# Designing a minibinder for a bacterial YlbF family regulator

The target is a bacterial YlbF family regulator.

Target sequence: MPGRAGLAPRCSADGASEETVTDGTIKEGEALKAAREFAEALAETEEYQAFERAQVALQRDGAAQEAIRAFQERQQALGWELRFGIASDEDRAALQQLERAMLAVPSVQAYLEAQERLSRLCGELATLISETIGLSFVAGCGPGCACG

Starting binder: STPKEKLKKAAKDLAKAFVKLVKNLSGGSSSDDVKELIKNFKEFVKLLIIGAIDGDEEAAEKALEEFEKLV

Predicted structure:
Amino acid sequence: MPGRAGLAPRCSADGASEETVTDGTIKEGEALKAAREFAEALAETEEYQAFERAQVALQRDGAAQEAIRAFQERQQALGWELRFGIASDEDRAALQQLERAMLAVPSVQAYLEAQERLSRLCGELATLISETIGLSFVAGCGPGCACG
Amino acid sequence: STPKEKLKKAAKDLAKAFVKLVKNLSGGSSSDDVKELIKNFKEFVKLLIIGAIDGDEEAAEKALEEFEKLV
Repeated sequence: MPGRAGLAPRCSADGASEETVTDGTIKEGEALKAAREFAEALAETEEYQAFERAQVALQRDGAAQEAIRAFQERQQALGWELRFGIASDEDRAALQQLERAMLAVPSVQAYLEAQERLSRLCGELATLISETIGLSFVAGCGPGCACG
Repeated sequence: STPKEKLKKAAKDLAKAFVKLVKNLSGGSSSDDVKELIKNFKEFVKLLIIGAIDGDEEAAEKALEEFEKLV
């Protein structure tokens, strides 16, 4: 099983610590628990799992890794010239050729497509969270605040 | 239930938990202070999601801890 099996080695899943001694941490614990439940639910989505599979496939594709390295090295070598808009036409064309070669690799294409799908899902979630925050504040208003 | 339906419910529950935290911390606060806290929370959610995308759960938890220090 690629993906999660290659993540950081967690020798102990939970260091059971008794940090519930003070009452002041109860509300903060609820927020952290909700954040964990959110992250776990995100991990169950096809968008996230497809991204994980694509990431592993990209890491294992030597041709993809070489193409990425070649592009990034040239981009870094031109960093000054690109930032100030003084890169020559030849330098820009060479960088574009390396970019096209990288983007032609199927594992790179799959990774970028999966990343875009996951990014769109995350954008939808950010919108939903923002709307929910607004509604939760208004809901304390009562009937006179006819908020939709 | 579909995984996306569970995710949307978890997102709503997270937002509601955040509102409770904000109300606890800001009692009687100005609307500008509340707007700043909401903006910081949205940025925290982005960092949490970015950590999930990279598959680094520790980075996501550190982002939450940093947000808690700001409030």

All structures and outcomes described here were predicted by computation, and none was measured in an experiment.

## The helical face around target F38 and I129

The predicted effect of V45A on affinity was detrimental relative to the template, meaning the best design so far, here the starting binder. V45, on the binder's second helix, had packed against target I129. The mutant could not be placed reliably on the target, but alanine's shorter side chain presumably left that hydrophobic contact unfilled.

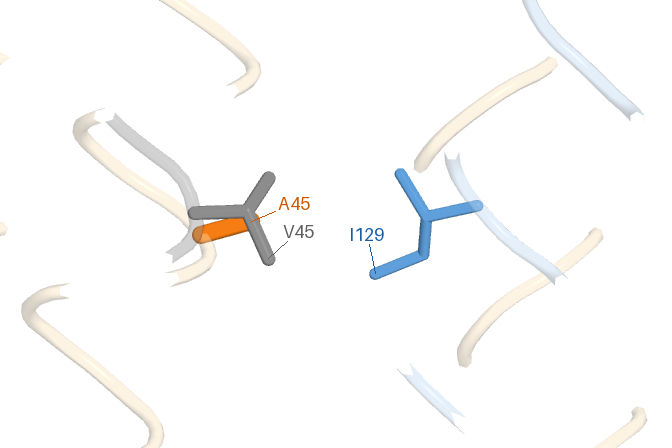
V45A beside target I129, with the old side chain in gray, the new one in orange and target residues in blue. These views use one predicted model apiece and draw its polar contacts as dashes; a bond that most other predictions lack is treated as absent in the text.

The binder with K12R+L14I was expected to bind far less avidly than the template. On its first helix, K12 had rested on target L128, and L14 on target A34, A35 and F38. Both substitutions looked conservative, one keeping the charge and the other the size, yet the binding geometry became uncertain. Their effects could not be separated.

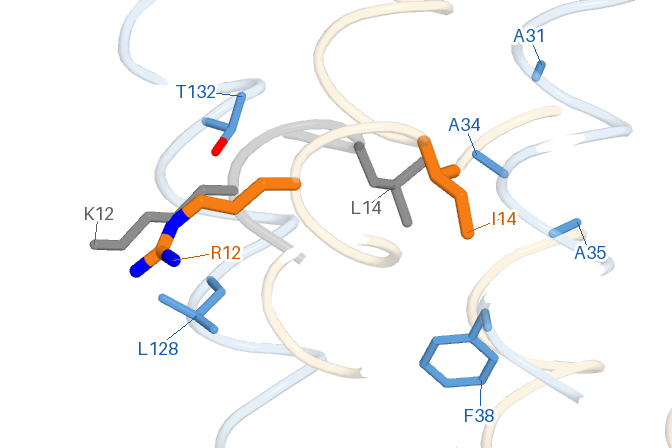
K12R+L14I with target A31, A34, A35, F38, L128 and T132.

The complex bearing V45A+L64I was likely looser than the template's. Besides shortening the side chain facing target I129, this mutant changed the branching of a third-helix leucine that had touched target L32. No dependable pose emerged. Since V45A alone had a similar outcome, the result showed only that L64I did not rescue it.

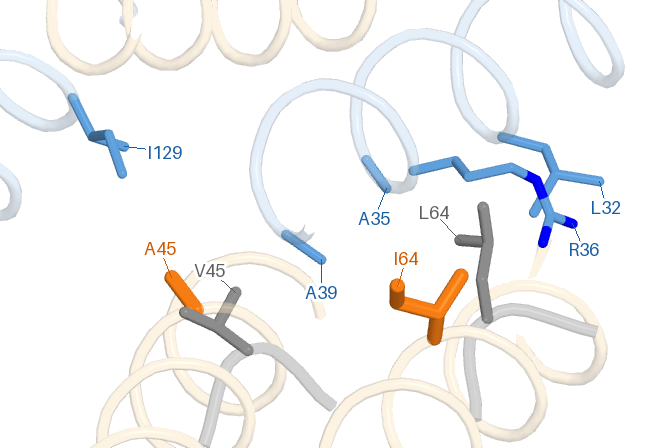
V45A+L64I with target L32, A35, R36, A39 and I129.

With I38K introduced, predicted affinity fell. The binder's I38, in the second helix, had packed on target I133 and F137, whereas the lysine lay against target L135 in a shifted pose. Binder K8 gained a salt bridge to target E124, but binder D13 approached the like-charged target E37. Binder V19 and K23 also left target F137, and binder K16 left target T132. A charged side chain seemed a poor match for this nonpolar patch.

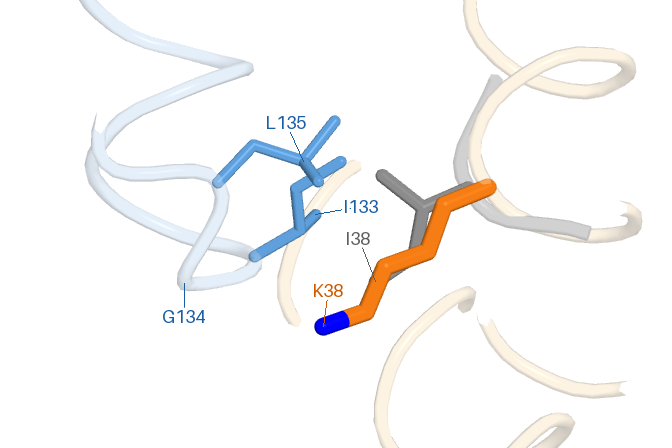
I38K with target I133, G134 and L135, the old binder laid onto the new pose.

Carrying A11H+F18W, the modelled complex appeared far less stable than the template's. In the binder's first helix, A11 had sat against target F38 and I129, and F18 against target I133. Both substitutions added bulk, and histidine also brought polarity between hydrophobic side chains. Crowding was a plausible cause, although without a trustworthy pose neither could be singled out.

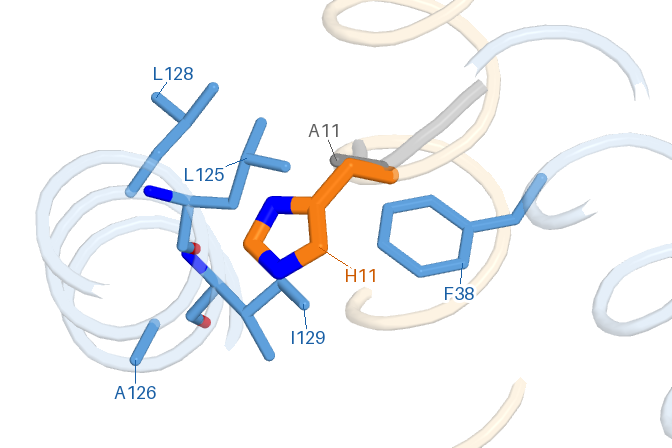
A11H with target F38, L125, A126, L128 and I129, the variant laid onto the earlier design's pose.

## The flanks near target E28 and F51

The L21V+I53Y mutant underperformed the template in predicted binding. Binder L21, in the first helix, had only grazed target E28, while binder I53, at the end of the second, had packed on target F51 and L118. A rigid tyrosine ring may have fitted poorly there, or valine may have weakened the first helix. The mutant's position on the target was too uncertain to tell.

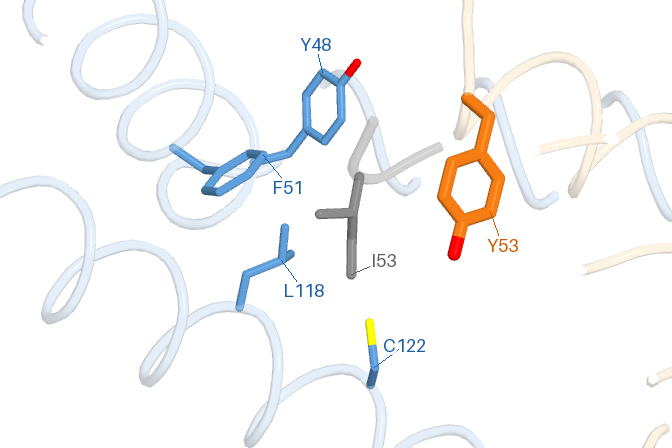
I53Y with target Y48, F51, L118 and C122, the variant laid onto the earlier design's pose.

No effect on affinity was expected from I53R. Arginine kept isoleucine's contacts with target F51 and L118, and binder L21 picked up target K27. The flexible hydrocarbon stem of arginine could probably stand in for isoleucine while holding its charge clear. With no gain, the substitution was not kept.

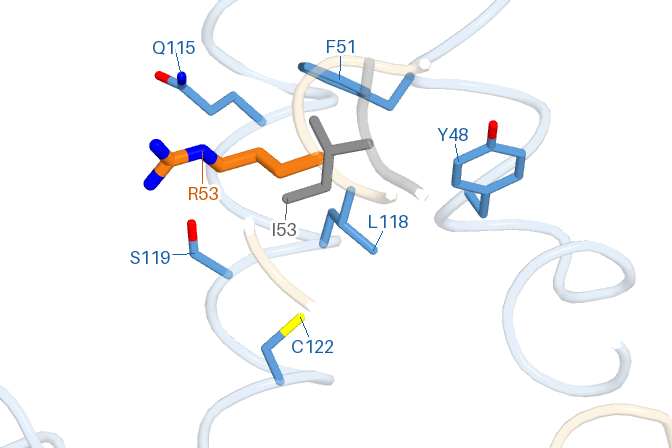
I53R with target Y48, F51, Q115, L118, S119 and C122.

The binder with L25R+I49L was predicted to bind far more avidly than the template. Binder L25, on the first helix, had made no lasting target contact, and arginine there formed a salt bridge with target E28. On the second helix, L49 kept isoleucine's contacts with target F38 and C122 and added target A126. The pose shifted, bringing binder L48, A52 and I53 against target A39, Y48 and Q115, respectively, while binder K23 left target F137. Charge pairing, a better-fitting hydrophobic shape or both may have been responsible. This mutant became the template.

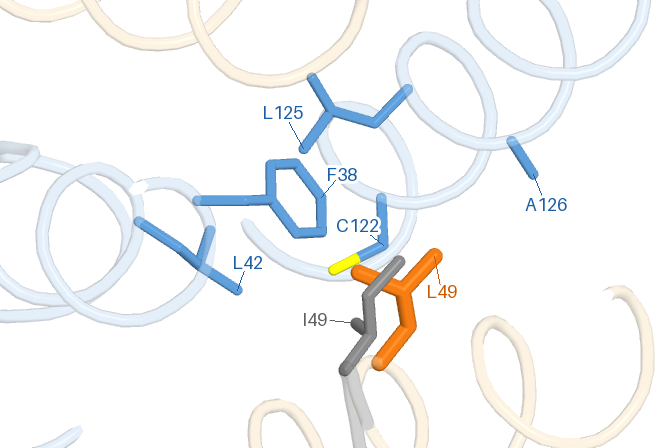
I49L with target F38, L42, C122, A126 and L125.

## The target-facing side of the binder's first helix

The complex bearing K12W+L14W was likely far looser than the new template's. Binder W12 lay on target T132 instead of L128, while binder W14 still met target A34, A35 and F38. Binder D54 gained a backbone hydrogen bond with target Q55, but binder F44 and L48 lost target A35 and A39. One or both bulky rings may have propped the second helix away from the target.

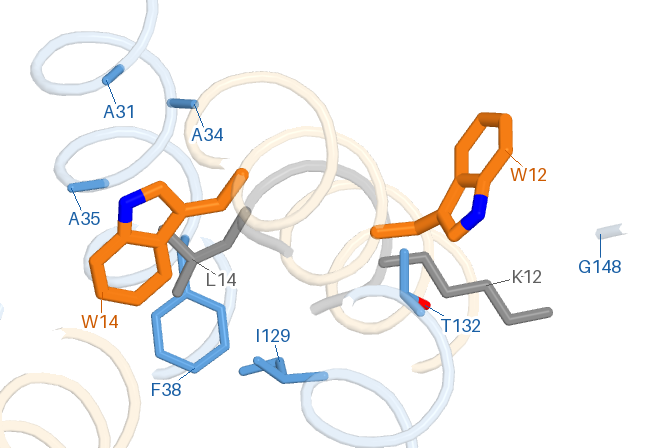
K12W+L14W with target A31, A34, A35, F38, I129, T132 and G148.

With V22F introduced, computed affinity fell sharply. Like valine, the phenylalanine packed on target F137, and binder K23 and V34 joined it there. However, binder F18 lost target I133, binder F44 and L48 lost target A35 and A39, and binder D13 neared target E37. The larger side chain apparently bought contact at the edge at the expense of packing nearer the center.

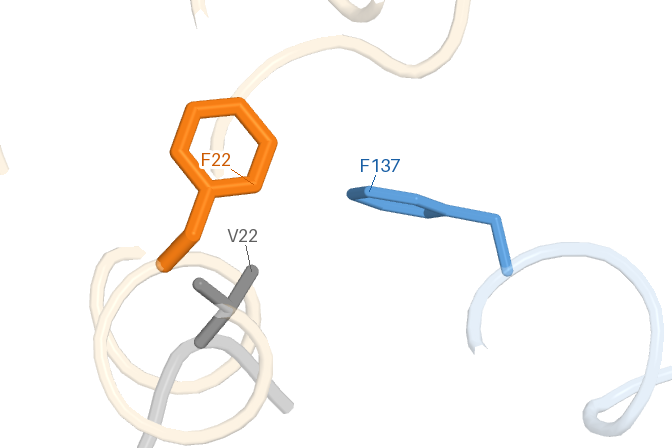
V22F beside target F137.

Carrying L14Y, the predicted complex appeared far less stable than the template's. Tyrosine kept leucine's contacts with target A34 and A35 but lost F38, and the pose moved. Binder F44 traded target A35 for F38 and binder P3 reached target T45, but binder F18 and F41 came off target I133 and I129. Binder D13 again approached target E37. This single substitution suggested that an aromatic ring was too large for the space over the target's two alanines.

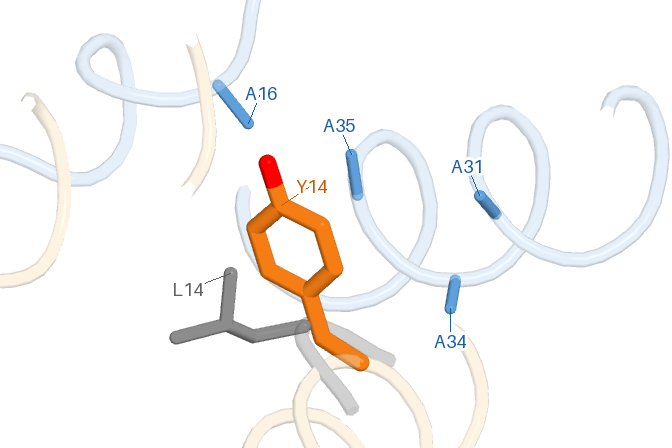
L14Y with target A16, A31, A34 and A35, the old binder laid onto the new pose.

The A15V mutant fell far short of the template in predicted binding. Binder A15 had fitted against target I129 and T132, and valine also reached I133. The pose shifted, however, and although binder L21 gained target K27, binder F18, L48 and L64 lost target I133, A39 and R36, respectively. The helices probably lay so close here that even a small enlargement acted as a wedge.

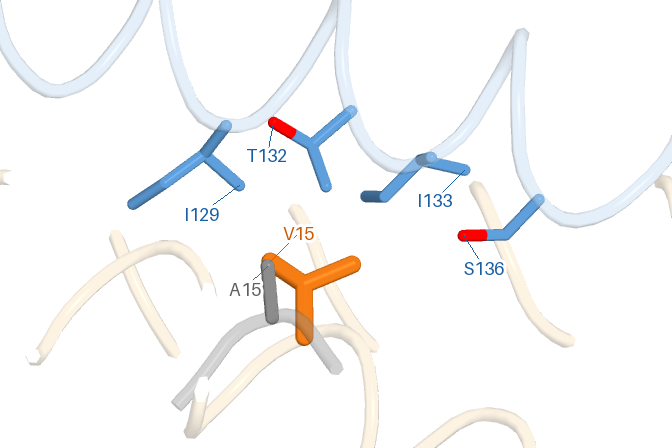
A15V with target I129, T132, I133 and S136.

## The rim of the interface

The predicted effect of N24K on affinity was beneficial. Binder N24, near the end of the first helix, had touched target K27, but the lysine found no stable partner, and binder L21 and V71 lost contact with target E28. These contacts did not explain the gain. Lysine's greater helix propensity, or a long-range attraction to the acidic target, may have contributed. N24K was carried into the template alongside L25R+I49L.

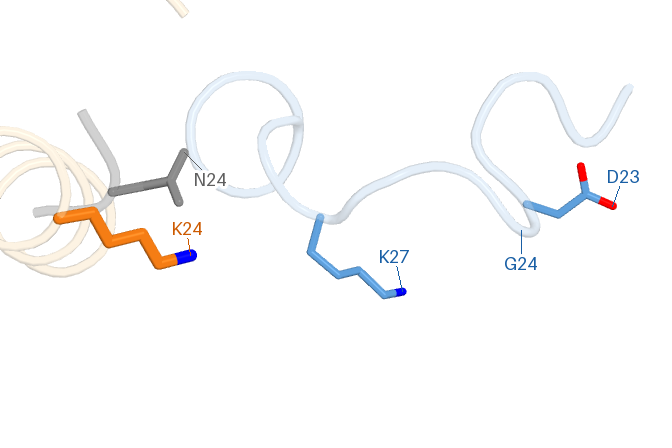
N24K with target D23, G24 and K27.

The binder with D54N+E68D was expected to bind about as avidly as the template. Binder D54, at the end of the second helix, had brushed target F51, Y111 and Q115, and asparagine brushed only F51. On the third helix, D68 kept glutamate's contact with target L32. Binder A15 gained target I133, while binder K16 and A17 lost target T132 and E30. Removing one charge and shortening another side chain seemed to matter little at these peripheral sites, and the template stayed unchanged.

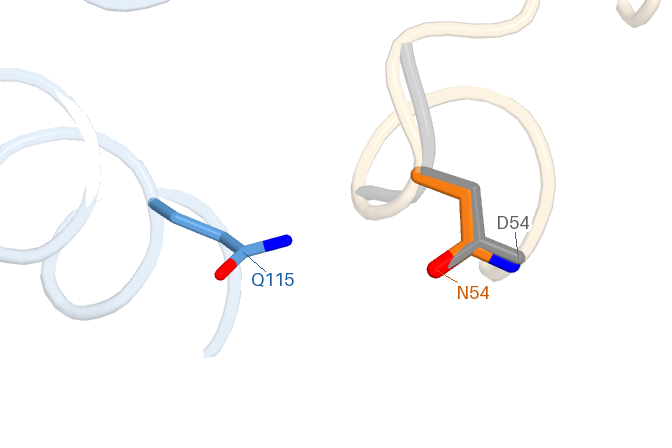
D54N beside target Q115.

## Around target A35 and T132

The complex bearing L14V was likely tighter than the template's. Valine kept leucine's contacts with target A34, A35 and F38, and the binder's second helix gained packing: F44 on target F38, L48 on target L42 and L49 on target L125. Binder A17 gave up target E30, and binder V19 gave up target S136 and F137. A smaller side chain probably let the central surfaces settle closer, consistent with the poor predictions for the larger tyrosine, tryptophan and isoleucine, though the last two had been tried only in pairs. L14V joined the template.

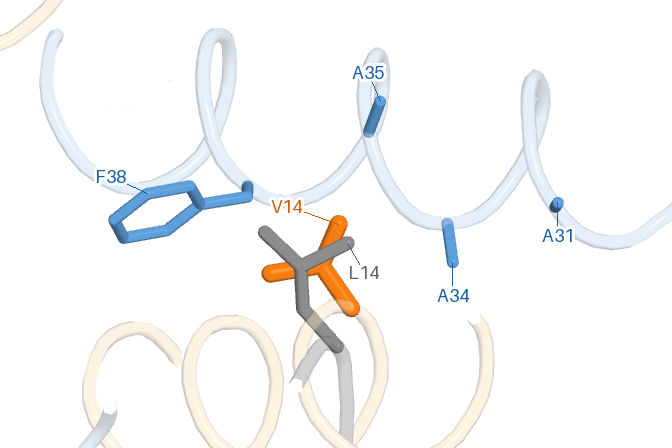
L14V with target A31, A34, A35 and F38.

With K16Q introduced, predicted affinity held steady. Lysine and glutamine at this first-helix position both merely skimmed target T132, so the charge appeared to contribute little. The template kept its lysine.

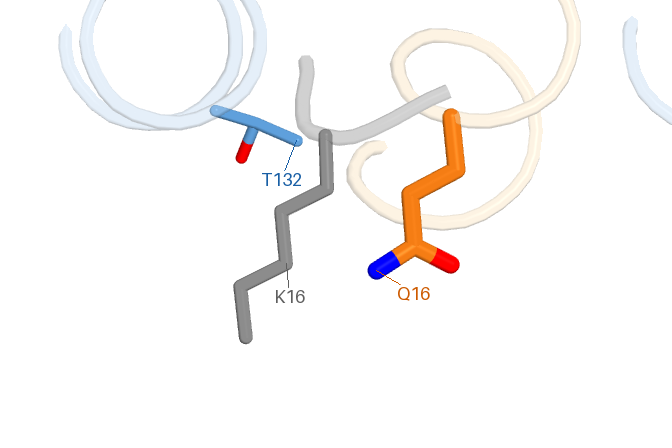
K16Q beside target T132.

Carrying L64F, the modelled complex appeared far less stable than the template's. Binder L64 had by then come to rest on target A35 and R36, whereas phenylalanine met target L32 and A35 in a shifted pose. Binder V19 regained target S136 and F137, but binder F44, L48 and K4 lost target F38, L42 and L121, respectively, and binder D13 neared target E37. The ring seemed to undo much of the close seating that had come with L14V.

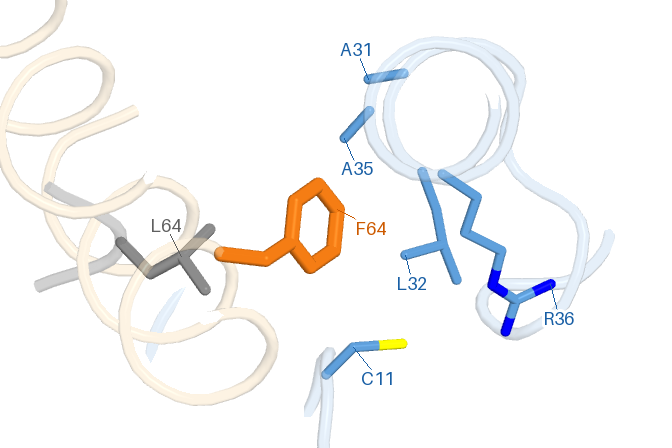
L64F with target C11, A31, L32, A35 and R36.

## What the target wants from a binder

The best design overall carried L14V+N24K+L25R+I49L. It was predicted to bind far better than the starting binder, with a confidently modelled interface.

Final binder: STPKEKLKKAAKDVAKAFVKLVKKRSGGSSSDDVKELIKNFKEFVKLLLIGAIDGDEEAAEKALEEFEKLV

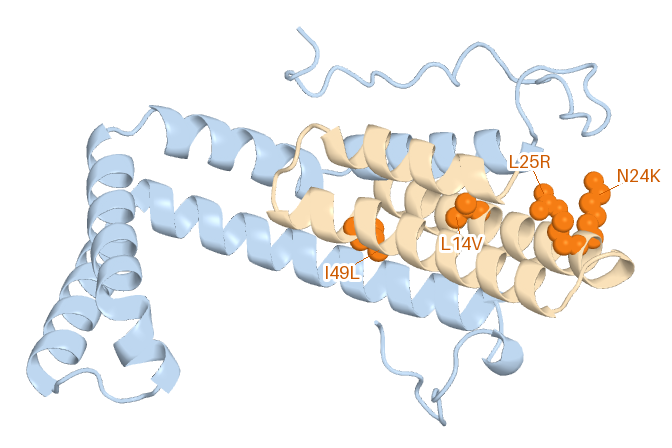
The whole final complex, with the target in pale blue, the binder in pale orange and side chains that differ from the start as orange spheres.

The predictions favored a close-fitting hydrophobic center. Binder L7, A10, A11, V14, F44 and L48 surrounded target F38, while binder A11, A15, F18, V19, F41 and V45 covered target I129 and I133. Binder L49 packed on target C122 and L125, and binder L64 and F67 met target A35. Small side chains were preferred where the helices approached closely: valine at binder position 14, alanine at 15 and probably alanine at 11. Smaller was not always better, since position 45 favored valine over alanine.

At the rim, binder K4, K6 and K8 formed salt bridges with target E47, E44 and E124, although none was varied. Lysine was favored at binder position 24, and R25 and L49 were favored as a pair, but the bridge from R25 to target E28 was not among the final contacts. Binder positions 16, 53, 54 and 68 tolerated the polar or charged replacements tried in the neutral mutants.

The predictions argued against aromatic rings at binder positions 14, 22 and 64, extra bulk at 15 and lysine at 38. They also disfavored extending contact with target F137 when the price was looser packing on the helices bearing target F38 and I129.